# Shaping an antibody interface on antibiotic biosynthesis monooxygenase

One helical glutamate stands out on this target, an antibiotic biosynthesis monooxygenase from Betaproteobacteria: the starting antibody Fv surrounds it with polar side chains. All structures and outcomes here are computed, with no binding measured in the laboratory.

Target sequence: MTVVTSVKVKPGKFDEYMAYLAGPYRELMEASKKAGNIVGYSVYSTRPRTPNEADLYLTTTYANMAAFDGMEDREAPLMNKVFGSRKQSMQKSADRESMREVIGSELVRELILK

Starting design: VH: QVQLVQSGAEVKKPGSSVKVSCKASGYPFIFYDMHWVRQAPGQGLEWMGWIYPKDGRIQYNEKFKGRVTITADKSTSTAYMELSSLRSEDTAVYYCARLNRESAYWGQGTTVTVSS VL: DIQMTQSPSSLSASVGDRVTITCKASQNISDWLAWYQQKPGKAPKSLISSATTLQSGVPSRFSGSGSGTDFTLTISSLQPEDFATYFCQQSYSDSYTFGQGTKVEIK

The predicted pose of the binder on its target:
């Protein structure tokens, strides 16, 4: 089970957002993977064909539907681990909105072709 | 690999100021708090404050507020701590540290000696 | 400020002993607690994050337990390299605090 988050990067913020993904985002995803909450994660660049298409896809893969259903209760403590104090974690999460817009989030499942 | 490299040891007279630098590498500097922690000889660790380099948010230990100034230079990935009106009680090793709930990375320490 | 009180302030132990160090917070800090080891002349080294999470490269003889106000660092079988000072530290508030330290000495 994979969640695909579609992201548009705000004008002039691409390098800053890449630095964020390489730092706090990666640390959070690696902690989640180590805890067994996710199987893996990826960041994909795109070539948008229209103005409303995403600049990036952020993917998170769960072992099964049960792992996905418990996600929020497990991920909130891990997000707090990366961003400093509890108060700072809330403030820093809001700072992401200055760099990018989430324009979609989809749950996808691999189909096995016979 | 995260590295924090601090400036060299300092000997200072009472009433003067000291400014210690901490050069960070191996991570995106602006997105992590940089902390300053000191340790007097034979004593425990004493937190002095932190700065968030992205927007300059700062928290100081009230004990040092008015004497300590913490700054960061985003272009060089370097944090600074300046302590003014030095006293002999300020003799300590000063550490920079990247601290969060998940991990901790420490500089090598900078010895500051305040003597007549 | 959140006060962090360690017990004992020092202890003497032999190689192979089980060592227990406690840390008490003046208010509920959930699991926002870290443990550090410091040897003379060296910077502190992270052992445990989030009260119970063993850091990479730290031997499994170290463990952390507790939540809320009462926390424990345990060394199941003390080794020669474990003679050091140990600190707890809270990051629940914006104003971080350390315990006063526990020195573990050879008996």
């Amino acid at each position: 089970m994979t969640v695909v988050t579609s992201v548009k990067v705000k004008p002039g913020k691409f390098d800053e957002y890449m630095a964020y993904l390489a730092g706090p985002y990666r640390e959070l995803m690696e902690a989640s993977k180590k805890a067994g909450n996710i199987v893996g994660y990826s960041v994909y660049s795109t070539r948008p064909r229209t103005p409303n298409e995403a600049d990036l896809y952020l993917t998170t893969t769960y072992a099964n539907m049960a792992a996905f259903d418990g996600m929020e209760d497990r991920e909130a403590p891990l997000m707090n681990k990366v961003f400093g104090s509890r108060k700072q974690s809330m403030q820093k999460s809001a700072d992401r909105e200055s760099m990018r817009e989430v324009i979609g989030s989809e749950l996808v499942r691999e189909l096995i072709l016979k | 690999q995260v590295q924090l490299v601090q400036s060299g040891a300092e000997v200072k007279k009472p009433g003067s100021s000291v400014k210690v630098s901490c050069k960070a590498s191996g991570y995106p500097f602006i997105f992590y708090d940089m902390h300053w922690v000191r340790q007097a000889p034979g004593q425990g660790l004493e937190w002095m404050g932190w700065i968030y380099p992205k927007d300059g948010r700062i928290q100081y230990n009230e004990k040092f507020k008015g004497r300590v100034t913490i700054t960061a230079d985003k272009s060089t990935s370097t944090a600074y701590m300046e302590l003014s009106s030095l006293r002999s009680e300020d003799t300590a090793v000063y550490y920079c540290a990247r601290l969060n709930r998940e991990s901790a990375y420490w500089g090598q320490g900078t010895t500051v000696t305040v003597s007549s | 400020d959140i006060q962090m009180t360690q017990s004992p302030s020092s202890l003497s132990a032999s190689v192979g002993d089980r060592v227990t160090i406690t840390c008490k917070a003046s208010q509920n800090i959930s699991d926002w607690l870290a443990w550090y080891q410091q040897k003379p002349g060296k910077a502190p080294k992270s052992l445990i994050s989030s009260a119970t999470t063993l850091q990479s490269g730290v031997p499994s003889r170290f463990s952390g337990s507790g939540s809320g106000t009462d926390f424990t660092l345990t060394i199941s079988s003390l080794q020669p390299e474990d003679f050091a000072t140990y600190f707890c530290q809270q990051s629940y508030s914006d104003s971080y605090t350390f315990g006063q330290g526990t020195k573990v000495e050879i008996k």

Numbering is sequential along each chain. Antibody residues are marked VH or VL, and unmarked residues belong to the target.

The glutamate is E27, which forms a salt bridge with VH R98 and hydrogen bonds with VH Y32, VH N100 and VH S103. The mostly helical site also includes a patch around A19 and Y20 and a lysine-rich stretch from K81 to K92. Each mutant is built on the incumbent, the best design so far, and compared with it.

## 1. What does VL S50W do in CDR-L2?

Result: The modelled interface deteriorates sharply, and the starting design remains the incumbent. The serine only grazes K81, and with tryptophan there is no reliable pose to inspect. One plausible reading is that the large ring has too little room.

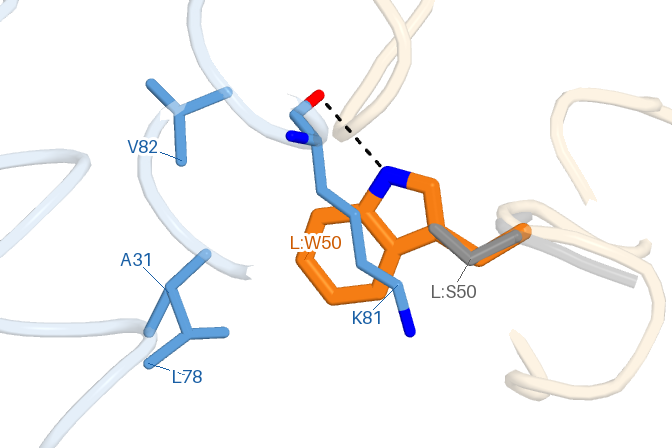
VL S50W near A31, L78, K81 and V82, with the old side chain gray, the new one orange and target residues blue. Throughout, dashed lines are the polar contacts of just the one model drawn; the text goes by what most predictions agree on, which may be fewer bonds.

## 2. What does VH R101K do in CDR-H3?

Result: The modelled interface is essentially unchanged, so arginine stays. The arginine lies against K81, shares a backbone hydrogen bond with it and also bonds to the P77 backbone. Lysine keeps the packing, loses those bonds and sets its positive charge close to K81. The contacts do not explain why this costs so little.

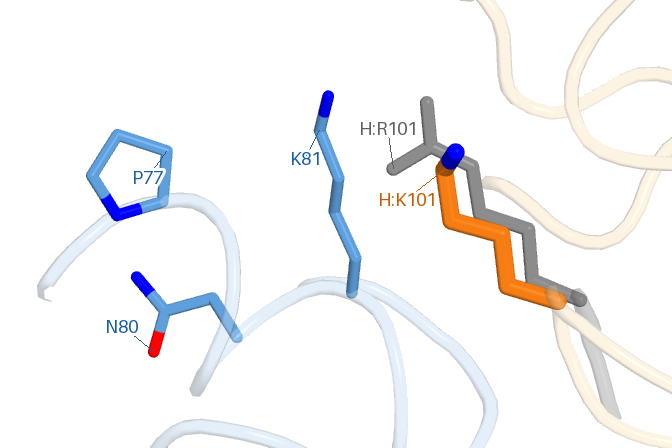
VH R101K with P77, N80 and K81.

## 3. How does VH R101Q fare at the same position?

Result: The modelled interface improves, and this mutant becomes the incumbent. Glutamine gives up the bond to P77 but keeps the packing and backbone bond with K81. That lysine now also forms a salt bridge with VL D31 and rests against VL W32. Since arginine and lysine perform alike, removing a positive charge beside K81 is the likely benefit.

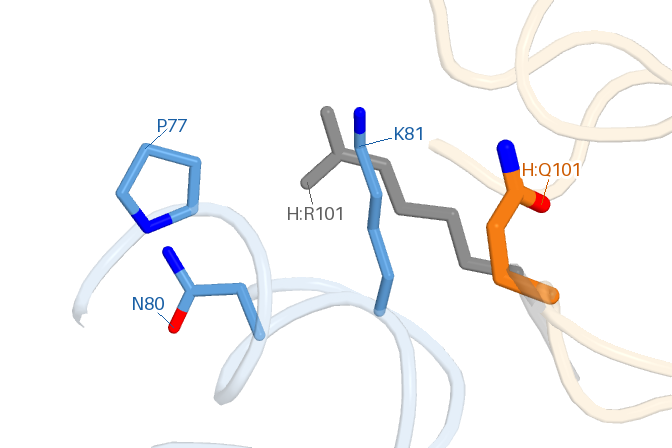
VH R101Q with P77, N80 and K81.

## 4. What happens with VH F31L/VH E102A/VL Y96G?

Result: The modelled interface deteriorates severely, and the swaps are discarded. In the incumbent, VH F31 covers E16, A19, Y20, P24 and M99, VH E102 lies against E27, and VL Y96 brushes G84 and S85. Every swap shrinks a side chain, which may remove support, but the mutant has no dependable pose and no single swap can be blamed.

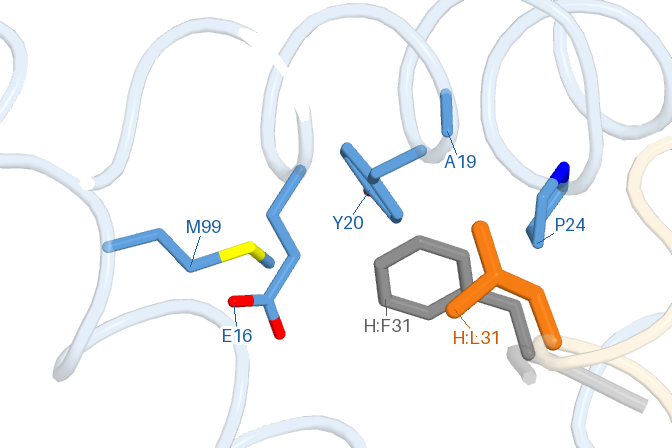
VH F31L with E16, A19, Y20, P24 and M99.

## 5. What is the effect of VL D31Q in CDR-L1?

Result: The modelled interface deteriorates, so aspartate is retained. Neutral glutamine loses the salt bridge to K81 and merely skims P77. VL W32 also loses contact with S85 and R86, and VL Y92 with R86. New VH contacts do not compensate, suggesting that an acidic partner for K81 helps seat VL.

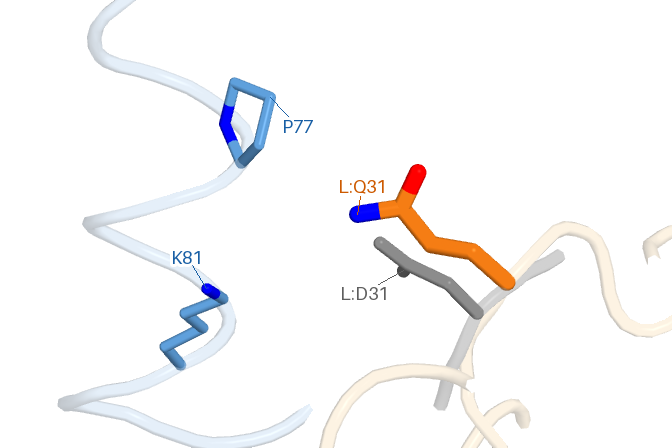
VL D31Q with P77 and K81.

## 6. How does VH R98P/VL S50R/VL Y96I perform?

Result: The modelled interface deteriorates badly, leaving the incumbent in place. No trustworthy pose emerges. Proline cannot make the VH R98 salt bridge to E27, VL R50 would bring positive charge toward K81, and VL I96 replaces a ring at the edge of G84 and S85. Any of these could contribute.

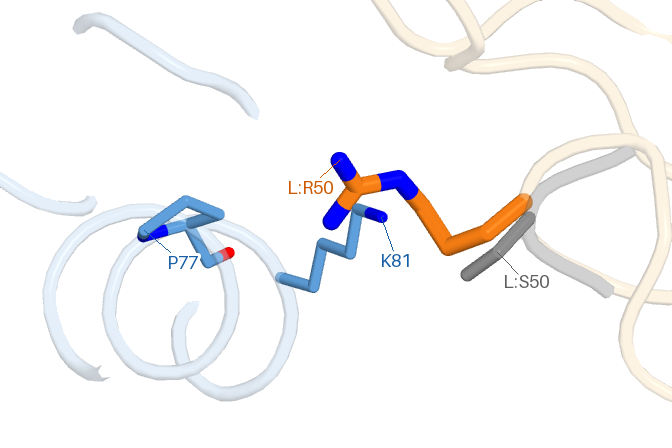
VL S50R, overlaid on the earlier design's pose, with P77 and K81.

## 7. What comes of VH P28F/VH R57Q/VH E102M?

Result: The modelled interface deteriorates, and none of the swaps is kept. At VH 28 in CDR-H1, phenylalanine touches A19 and A22 where proline touched A19 and G23. VH Q57 in CDR-H2 loses the arginine's hydrogen bond and packing with Q91. VH M102 shifts from E27 to A31 and K81, while the VH R98 salt bridge to E27 and VL packing on R86 disappear. The added hydrophobic surface seems a poor trade, though the individual effects are unresolved.

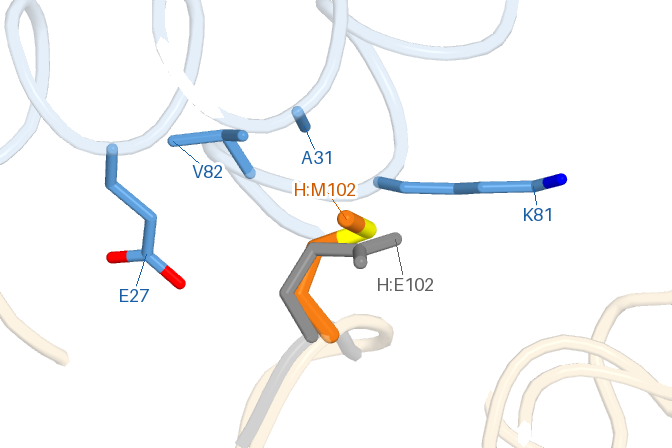
VH E102M with E27, A31, K81 and V82.

## 8. What does VH F31L do alone?

Result: The modelled interface deteriorates, so phenylalanine stays. Leucine still meets A19, Y20 and P24 but no longer reaches E16 or M99, and may be too short for this patch. The setback is milder than in mutant 4, implying that VH E102A, VL Y96G or both added harm there.

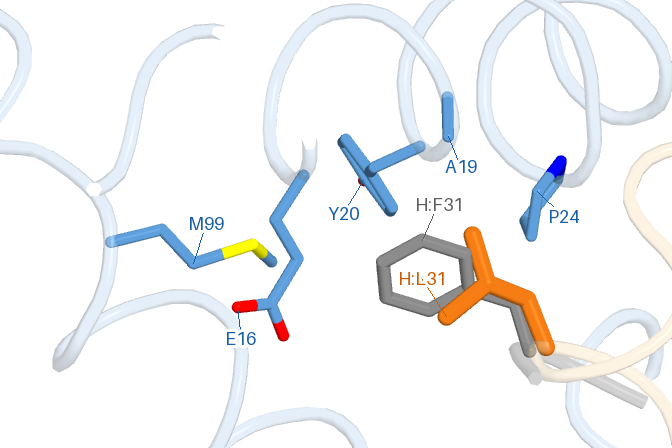
VH F31L with E16, A19, Y20, P24 and M99.

## 9. What follows from VH D33P in CDR-H1?

Result: The modelled interface deteriorates, and the incumbent stands. Aspartate hydrogen-bonds to Q88 and pairs with the charge of K92, whereas proline only leans on Q88. VH Y52 gains a hydrogen bond to K92, apparently an inadequate substitute for the salt bridge.

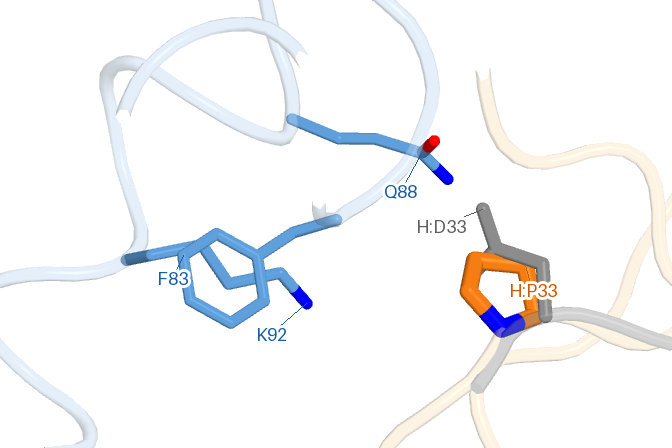
VH D33P with F83, Q88 and K92.

## 10. How does VH I30R/VH K54Y/VL S91A fare?

Result: The modelled interface improves, and all three swaps pass into the new incumbent. Where VH I30 in CDR-H1 hardly reached E16, arginine forms a salt bridge. VH 54 in CDR-H2 gives up its own bridge to E16, but its tyrosine hydrogen-bonds to E16 and S98 and lies against E16 and D95. VL 91 in CDR-L3 remains marginal to S85 and R86. Keeping a charged partner for E16 while adding aromatic packing may explain the gain, although no swap is isolated.

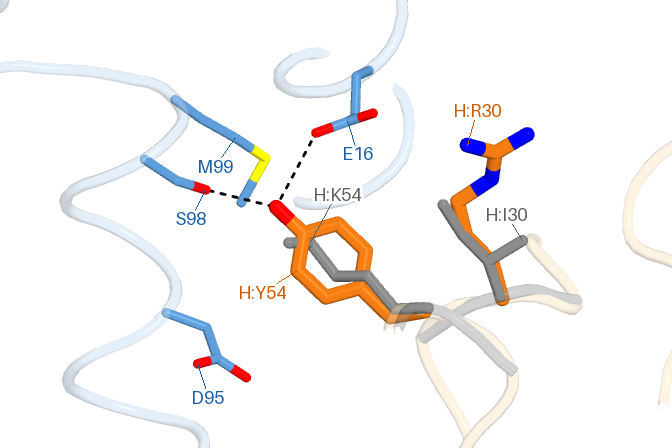
VH K54Y and VH I30R with E16, D95, S98 and M99.

## 11. What is the effect of VH Y54K/VH N100H/VL W32Y?

Result: The modelled interface deteriorates, and the set is dropped. VH K54 regains its salt bridge to E16 but loses the tyrosine's packing and bond to S98. VH H100 in CDR-H3 keeps the V82 contacts and adds F83, yet loses the bond to E27. The smaller VL Y32 in CDR-L1 misses G84 and S85, and the backbone bond between VH Q101 and K81 also goes. The cost cannot be divided among the swaps.

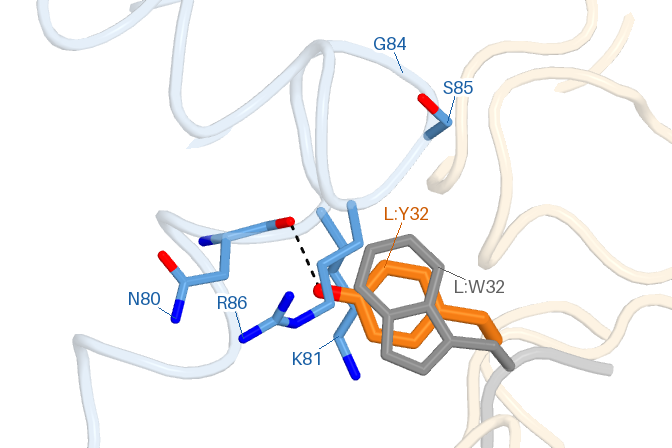
VL W32Y with N80, K81, G84, S85 and R86.

## 12. What happens with VH N100S?

Result: The modelled interface deteriorates, so asparagine remains. Serine still bonds to E27 but loses both the backbone bond and the packing with V82. Histidine showed the opposite pattern, so asparagine's value probably lies in linking both target helices.

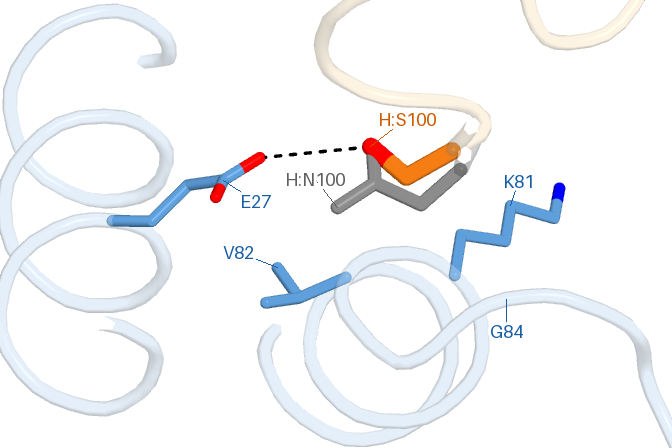
VH N100S with E27, K81, V82 and G84.

## 13. How does VH F31M perform?

Result: The modelled interface improves, making this mutant the incumbent. Methionine loses M99 but covers A19, Y20, P24 and, unlike leucine, E16. Its long, flexible chain may fit the patch better than a rigid ring. Nearby, VH P28 gains A22, VH Y54 loses its bond to S98, and VH R30 trades its salt bridge for packing on E16 and a bond to the D15 backbone.

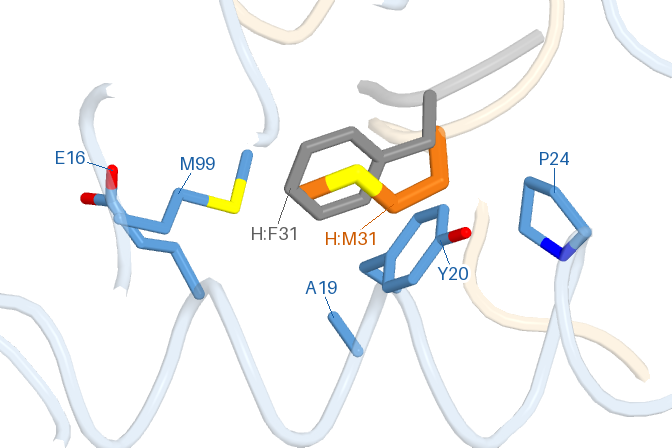
VH F31M with E16, A19, Y20, P24 and M99.

## 14. What does VH Y52L do in CDR-H2?

Result: The modelled interface deteriorates steeply, and tyrosine is kept. Its ring rests against K92, while the leucine mutant yields no credible pose. A flat aromatic face probably supports the long lysine side chain better than a branched aliphatic group can.

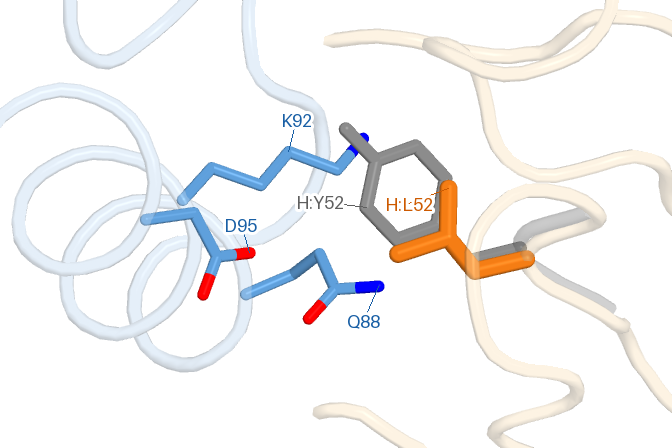
VH Y52L, overlaid on the earlier design's pose, with Q88, K92 and D95.

## 15. What comes of VH D33H?

Result: The modelled interface deteriorates greatly, so aspartate stays. Like proline, histidine touches Q88 but loses the hydrogen bond and the K92 salt bridge. VH W50 and VH R57 also lose their hold on Q88, hinting that the bulkier ring disturbs its neighbors.

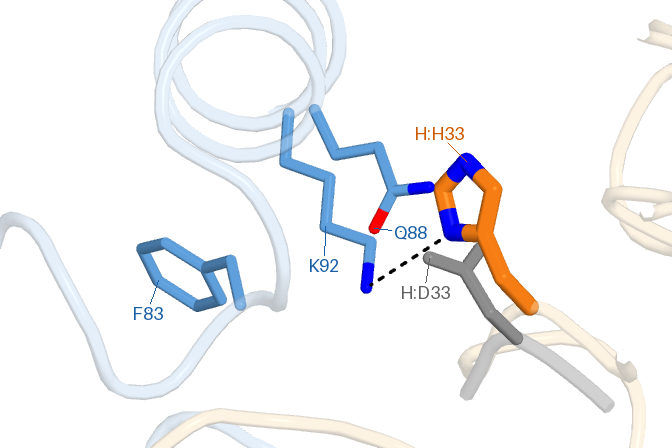
VH D33H with F83, Q88 and K92.

## 16. How does VH R30H fare?

Result: The modelled interface deteriorates, and arginine is retained. Histidine only brushes A19, giving up the D15 backbone bond and the packing on E16. Like the original isoleucine, it appears to lack the reach for this end of the helix.

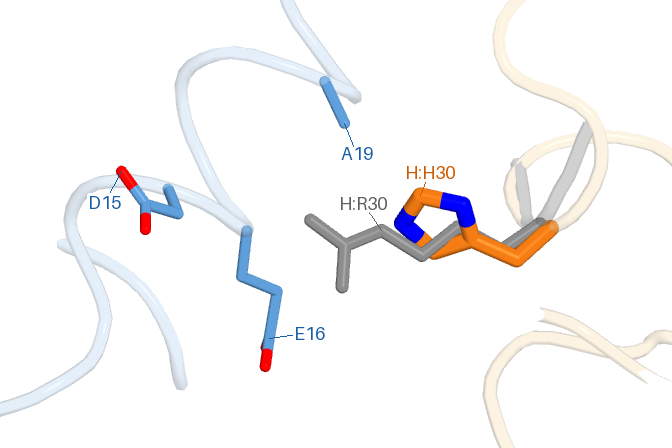
VH R30H with D15, E16 and A19.

## What does this target want from a binder?

The best design is mutant 13, carrying VH I30R/F31M/K54Y/R101Q and VL S91A. Its modelled interface is confidently predicted and far better than the starting one.

Final design: VH: QVQLVQSGAEVKKPGSSVKVSCKASGYPFRMYDMHWVRQAPGQGLEWMGWIYPYDGRIQYNEKFKGRVTITADKSTSTAYMELSSLRSEDTAVYYCARLNQESAYWGQGTTVTVSS VL: DIQMTQSPSSLSASVGDRVTITCKASQNISDWLAWYQQKPGKAPKSLISSATTLQSGVPSRFSGSGSGTDFTLTISSLQPEDFATYFCQQAYSDSYTFGQGTKVEIK

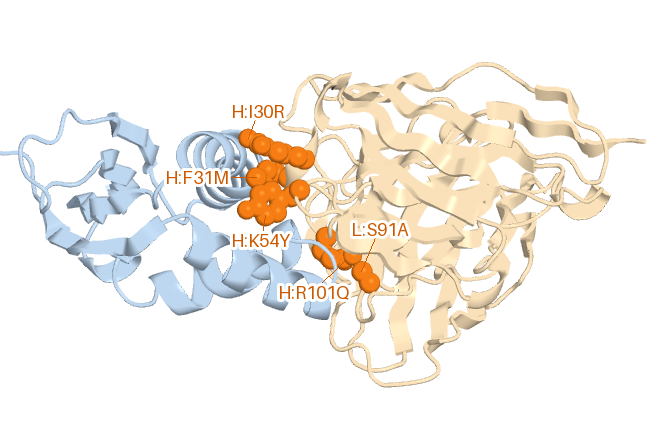
The whole final complex, with the target pale blue, the binder pale orange and side chains that differ from the start as orange spheres.

The predictions favor polar partners around E27, with VH Y32, VH R98 and VH S103 retained and VH N100 reaching across to V82. They favor aspartates facing the target's lysines, VH D33 for K92 and VL D31 for K81, along with neutral glutamine at VH 101 and an aromatic ring at VH 52.

Around E16, the preferred side chains are long: arginine at VH 30 and methionine at VH 31, which also covers A19, Y20 and P24. VH Y54 and VL W32 supply broad packing in the best design, though neither is tested alone.

The predictions argue against removing either aspartate, placing positive charge at VH 101 or tryptophan at VL 50, and shortening the side chains at VH 30, VH 31, VH 52 or VH 100.